A binder for this site on caltractin, a calcium-binding EF-hand protein, has to satisfy two kinds of chemistry at once. The helices offer a patch of phenylalanine, leucine and methionine that needs covering, while the glutamates and lysines around it need either polar partners or access to water.

The target, a fungal caltractin: MMTNVKSYKASKNTSSKPRRNELTAEQKQEIREAFDLFDTDGSGTIDLKELKVAMRALGFEPKKDEVKKLIAEIDKNGSGTIDFNEFLELMTAKMEEILKAFRLFDDDNTGKISFKNLKRVAKELGENLTDEEIQEMIDEADKDGDGEINEEEFLRVMKKTSLY

The starting nanobody: EVQLVESGGGLVQPGGSLRLSCAASGRTGGLYAYGWFRQAPGQEREFVALIRLVEDNTDYSDSAKGRFTISRDNAKNTVYLQMNSLKPEDTGVYFCAAAKILSTAGEYWGQGTQVTVSS

The two are predicted to dock like this:
Amino acid sequence: MMTNVKSYKASKNTSSKPRRNELTAEQKQEIREAFDLFDTDGSGTIDLKELKVAMRALGFEPKKDEVKKLIAEIDKNGSGTIDFNEFLELMTAKMEEILKAFRLFDDDNTGKISFKNLKRVAKELGENLTDEEIQEMIDEADKDGDGEINEEEFLRVMKKTSLY
Amino acid sequence: EVQLVESGGGLVQPGGSLRLSCAASGRTGGLYAYGWFRQAPGQEREFVALIRLVEDNTDYSDSAKGRFTISRDNAKNTVYLQMNSLKPEDTGVYFCAAAKILSTAGEYWGQGTQVTVSS
């Protein structure tokens, strides 16, 4: 994790960007490792043709359409390459979008999505999910078997779709 | 399983408007996000717009931004794409896609609706 104390100590103002979703050092290292797999000449850049495969190394399953959209956001000058900082920013942004949903479900701030959290959100969204359906959603994501879903489990599951 | 059915496509002149609908049925619980994609003949399918049902967060391709609006009606399990200022380049088959939160099943896709922008 970048320890930019100034940015996350930006004060108690009512910023809509909470710092709780900044990547951990472990997550940053994973992103570095994925990038380095394709930076074979050590130039500090990778070919954007490799972007899809680099994202898959991180557990995402992007489609050609999604990669094309991401490239359009990054490669405004047509350089055909991406450096590590751009890749890091891109992956951080994608993870932050997933974690927005996590925080909406974890409305009691336990750091985990519980059965109760899912039932409340489903009711608020007007969905008639049965208890069985809610349990199936939990079981799909609950790798450690504790009956609740932490951020890591949530990210792992949600990375498998391009629609998040 | 989730079934998606698109409607609202048709022939329209340049500068015109169309509203596409995507109706979801079946086991729709847990749907979290919908997307619109389009495919012109001989080309790859491309992203158009996305709506996440949490906070109604939206995203658009550069070609759609400012002209198209994605929206939803939770009571009807229906997502819409309002397309304004249509151009011949917008011609193609428009597909709806959806995904469930906390699922590794990937995306569900509709069969598509044809949009033709021609004088």

Residues are numbered sequentially along each chain, without an antibody scheme. Every structure here, like every gain, loss or lack of change, is a computed estimate and not a measurement.

The first mutant is R52M, in the nanobody's CDR2. Arg52 forms a salt bridge with the target's Glu97, lies against its terminal Tyr164 and hydrogen-bonds to that residue's backbone. The modelled interaction gets much weaker, with no reliable placement of the binder. Methionine keeps a long, flexible chain but has no charge or hydrogen-bond donor, so the polar tip probably matters. The starting sequence remains the working design.

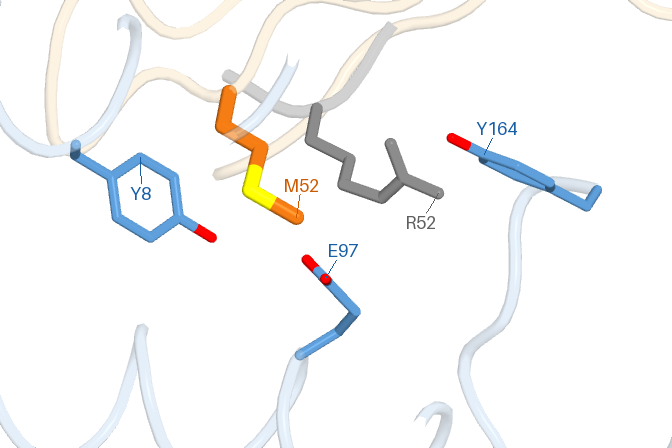
R52M near the target's Tyr8, Glu97 and Tyr164, with the old side chain gray, the new one orange and target residues blue. Throughout, dashed lines are the polar contacts of just the one model drawn; only those that persist from model to model count as bonds in the text.

Y32F removes a hydroxyl from a CDR1 ring that rests on the target's Ala101, Met158 and Tyr164. This time the modelled interaction becomes far stronger. The binder shifts, and Phe32 settles against Phe105 and Leu125 of the target. A plain ring plausibly suits these nonpolar neighbours because it has no hydroxyl to strip of water. This mutant becomes the working design.

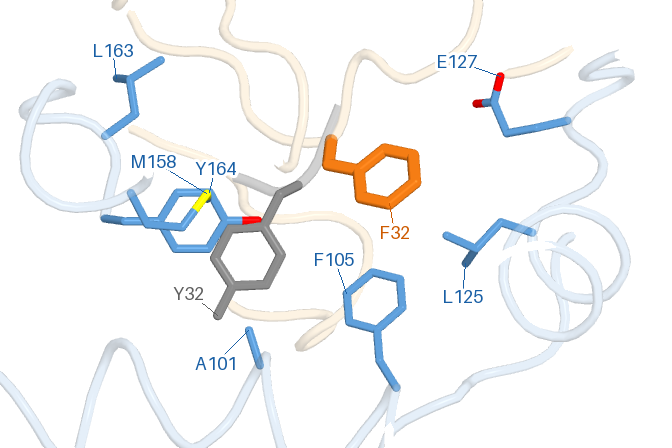
Y32F among the target's Ala101, Phe105, Leu125, Met158 and Tyr164.

In CDR3, E107P replaces a glutamate that hydrogen-bonds to the target's Thr161 and Ser162 and touches Leu163. The modelled interaction strengthens, and the mutation is kept. The pose moves again, with Pro107 against the target's Lys63, Ser162 and Leu163, while the binder's Glu44 swaps its salt bridge from Lys64 to Lys68. Proline may stiffen the loop enough to outweigh the lost hydrogen bonds.

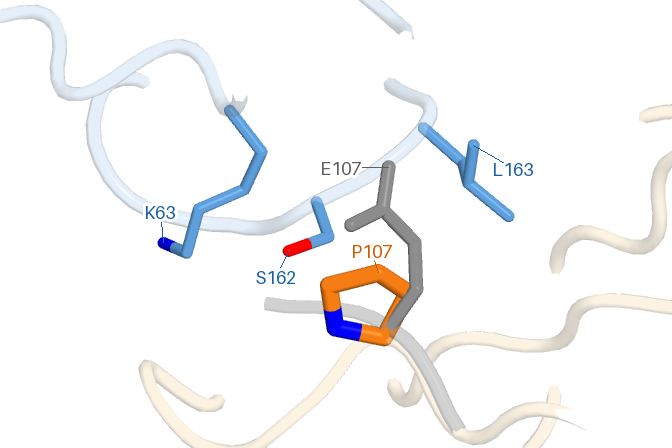
E107P with the target's Lys63, Ser162 and Leu163, the old binder overlaid on the new pose.

L31T alters a CDR1 leucine that only grazes the target's Glu127. The result is a much weaker modelled interaction with no dependable pose, and the mutant is dropped. So slight a contact does not explain this; the leucine may support its own loop.

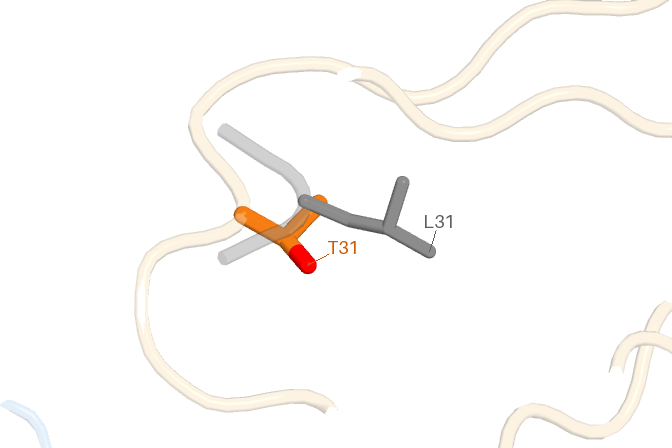
L31T, with no target residue near enough to draw.

R52G+A98P changes two loops. Arg52 at this point lies on the target's Tyr164 and hydrogen-bonds to the Leu163 backbone, while Ala98, at the base of CDR3, just brushes Leu163. The modelled interaction weakens sharply and the pose becomes uncertain, so neither mutation stays. Losing the side chain at 52 fits the methionine result, but proline could also distort the strand entering CDR3.

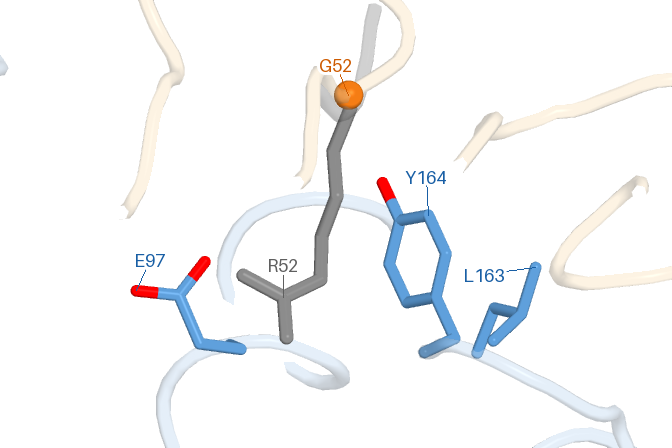
R52G near the target's Glu97, Leu163 and Tyr164, overlaid on the earlier pose.

G29R puts a long cationic side chain on a CDR1 glycine that skims the target's Glu127, Leu129 and Glu133. The modelled interaction gets weaker. Arg29 does reach Leu129 and Glu133 and hydrogen-bonds to the Asn128 backbone, but it forms no salt bridge, and the binder's Pro107 loses Leu163. The new contacts may not repay the loss of glycine's backbone freedom, and Gly29 stays.

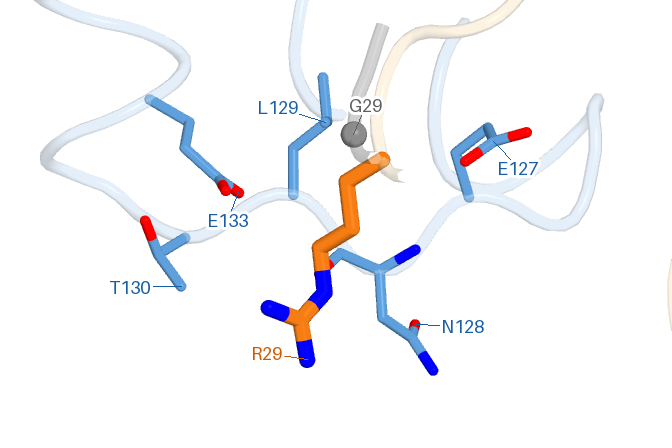
G29R beside the target's Glu127, Asn128, Leu129 and Glu133.

L50F+T104P pairs a CDR2 leucine in light contact with the target's Leu163 and a CDR3 threonine that rests on its Lys160. Together the mutations leave the modelled interaction far weaker, without a trustworthy pose, and both are discarded. Crowding by the ring or a proline kink could each be responsible.

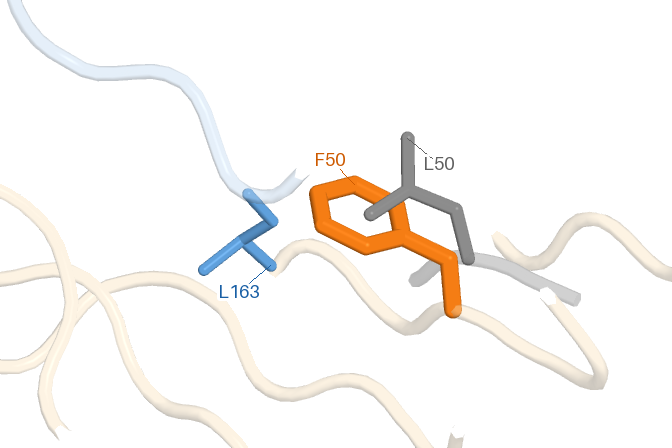
L50F next to the target's Leu163.

L102G deletes a CDR3 side chain nestled among the target's Met137, Phe154, Val157 and Met158. A large weakening of the modelled interaction follows, and the binder finds no convincing position. Glycine presumably leaves this hydrophobic pocket empty and loosens the loop as well. The leucine is retained.

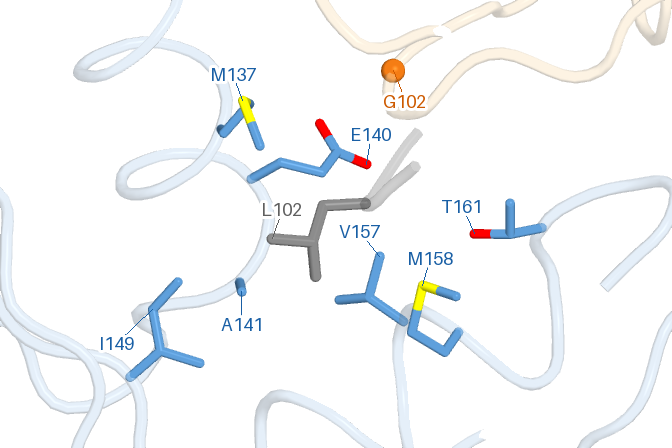
L102G with the target's Met137, Ile149, Val157 and Met158, overlaid on the earlier pose.

G29R+T104H revisits the glycine near the target's Glu127, Leu129 and Glu133, together with the threonine on its Lys160. The modelled interaction is much weaker, with no settled pose, and the pair is rejected. Since G29R alone costs less, histidine at 104 seems to add to the damage, at least in this combination.

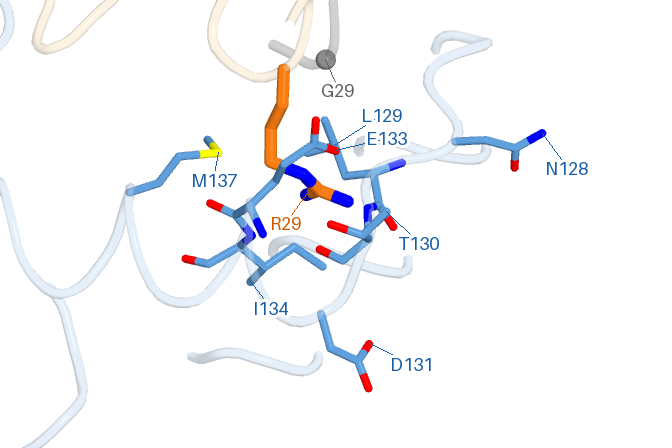
G29R near the target's Asn128, Leu129, Glu133 and Met137, overlaid on the earlier pose.

R52K+E55P falls entirely in CDR2, where Arg52 holds the target's Leu163 backbone and Tyr164, and Glu55 makes glancing contact with its Lys100. Here the modelled interaction gets stronger, and the pair enters the working design. Lys52 forms a salt bridge with Glu97 while still lying on Tyr164, and Pro55 meets the helix at Glu97, Lys100 and Ala101. The binder's Phe32 and Val54 also gain backbone hydrogen bonds to Tyr164. Keeping the positive charge while removing an acid near Glu97 makes chemical sense, though the credit cannot be divided between the mutations.

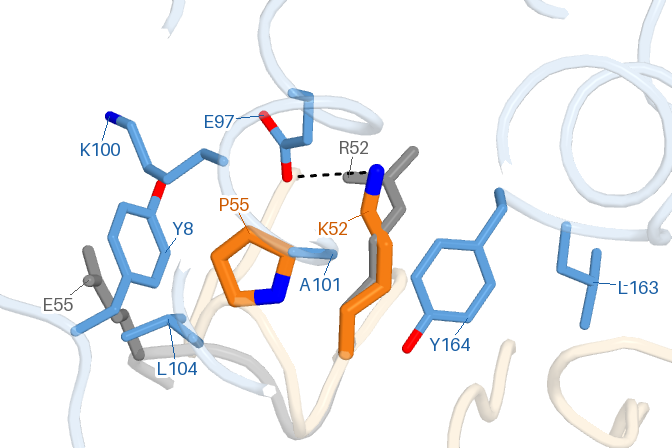
R52K+E55P with the target's Glu97, Lys100, Ala101 and Tyr164, the old binder overlaid on the new pose.

I101Y enlarges a CDR3 residue that sits against the target's Phe105, Met158 and Tyr164. The modelled interaction weakens. Tyr101 keeps the first two partners and reaches Met137 but loses Tyr164, and the binder's Phe32 and Ala33 give up contacts with that residue too. The larger ring probably disturbs the seating of the target's tail, so Ile101 stays.

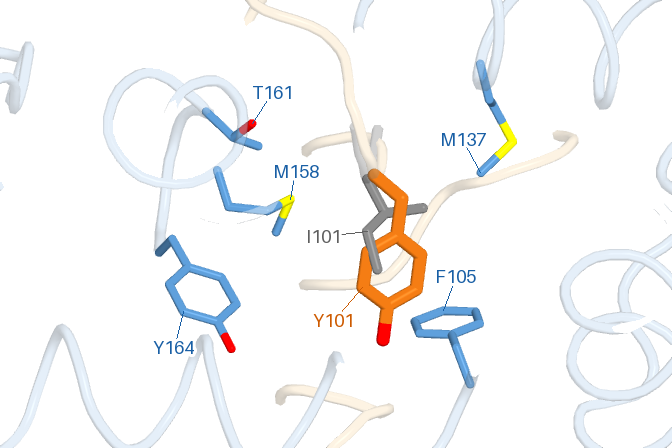
I101Y among the target's Phe105, Met137, Met158 and Tyr164.

K52Y puts an aromatic ring in place of the lysine that pairs with the target's Glu97 and leans on Tyr164. The modelled interaction becomes far weaker, and the lysine is kept. Tyr52 finds no lasting partner, and the binder's Phe32 trades Leu125 and Glu127 for Met158 and Thr161. As with methionine, an uncharged residue seems unable to do the job here.

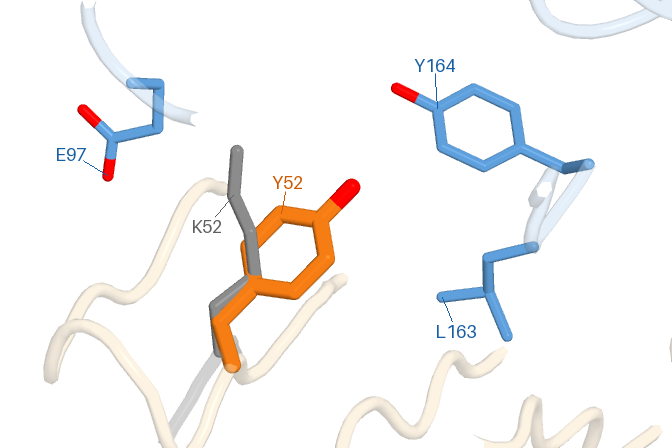
K52Y near the target's Glu97, Leu163 and Tyr164.

A98I+L102W adds bulk at the alanine that brushes the target's Leu163 and at the leucine in its Met137 and Phe154 pocket. This weakens the modelled interaction greatly, and neither mutation is adopted. Ile98 still hardly reaches Leu163. Trp102 extends to Glu140, Ala141 and Ile149 and hydrogen-bonds to the Met137 backbone, but it loses Met158, and Phe32 again leaves Leu125. The extra bulk may unseat the binder, though either mutation could be the cause.

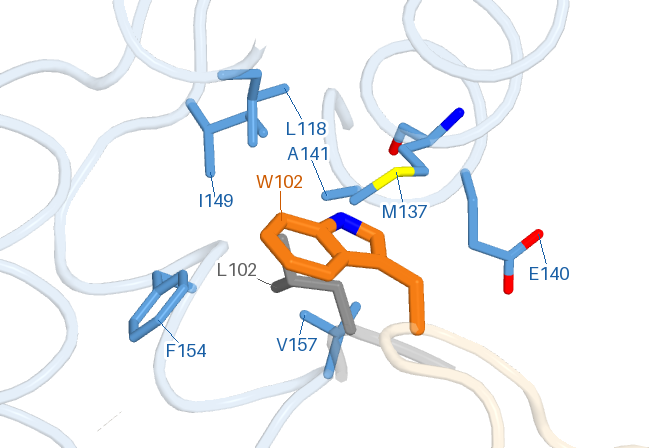
L102W among the target's Met137, Glu140, Ala141, Ile149, Phe154 and Val157.

L102I+G106I changes the same pocket leucine along with a CDR3 glycine whose backbone hydrogen-bonds to the target's Ser162. Much weaker is the verdict on the modelled interaction, and the working design stands. Ile102 touches Met137, Ile149 and Phe154 but misses Val157 and Met158, while Ile106 holds no stable contact. Branching close to the backbone may fit the pocket poorly, or the turn may need its glycine.

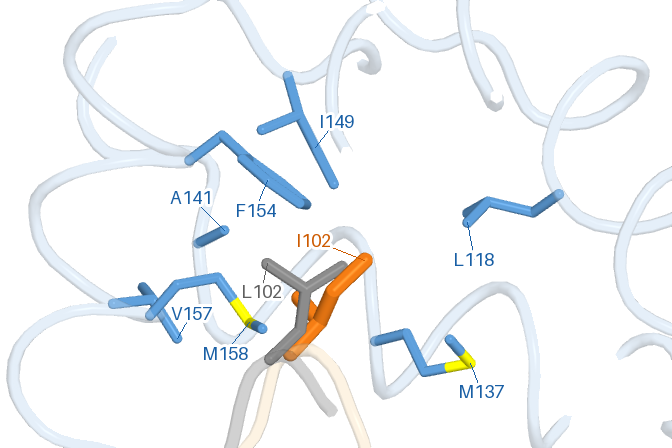
L102I with the target's Met137, Ile149, Phe154, Val157 and Met158.

L31R+D56H alters two marginal contacts, Leu31 with the target's Glu127 and CDR2's Asp56 with its Lys6. The modelled interaction gets much weaker, no pose is well supported, and the mutant is set aside. The contacts offer no explanation, although the result echoes L31T.

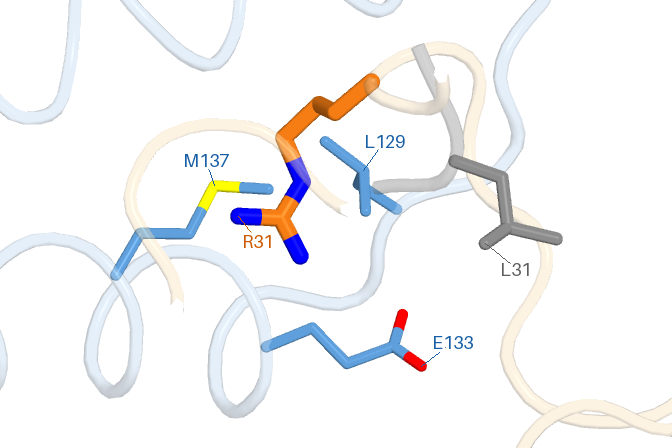
L31R near the target's Leu129, Glu133 and Met137, overlaid on the earlier pose.

The best design overall is Y32F+R52K+E55P+E107P, with a confidently predicted interface and a modelled interaction far stronger than at the start.

Its sequence: EVQLVESGGGLVQPGGSLRLSCAASGRTGGLFAYGWFRQAPGQEREFVALIKLVPDNTDYSDSAKGRFTISRDNAKNTVYLQMNSLKPEDTGVYFCAAAKILSTAGPYWGQGTQVTVSS

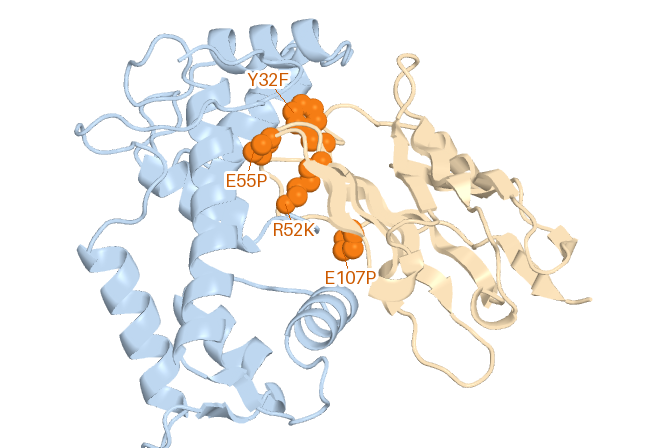
The final complex, with the target pale blue, the binder pale orange and side chains that differ from the start as orange spheres.

The predictions favor a binder that covers this target's hydrophobic patch with well-fitted nonpolar side chains: leucine at 102 among the target's Met137, Phe154, Val157 and Met158, isoleucine at 101 against Phe105 and Met158, and phenylalanine at 32 between Leu125 and Tyr164. They also favor holding the target's tail, from Thr161 to Tyr164, through packing and backbone hydrogen bonds. Binder position 52 appears to need a positive charge within reach of Glu97 and Tyr164. Proline suits 107 and, alongside Lys52, suits 55, while framework charges pair with the target's Asp65, Lys68 and Lys76 at the edge.

The changes to avoid, by the same predictions, are a neutral residue at 52, an emptied pocket at 102, tyrosine at 101, arginine at 29 and replacement of Leu31, however peripheral it looks. Substitutions at 50, 56, 98, 104 and 106, and tryptophan or isoleucine at 102, fare poorly too, but appear only in pairs, so their individual costs remain uncertain.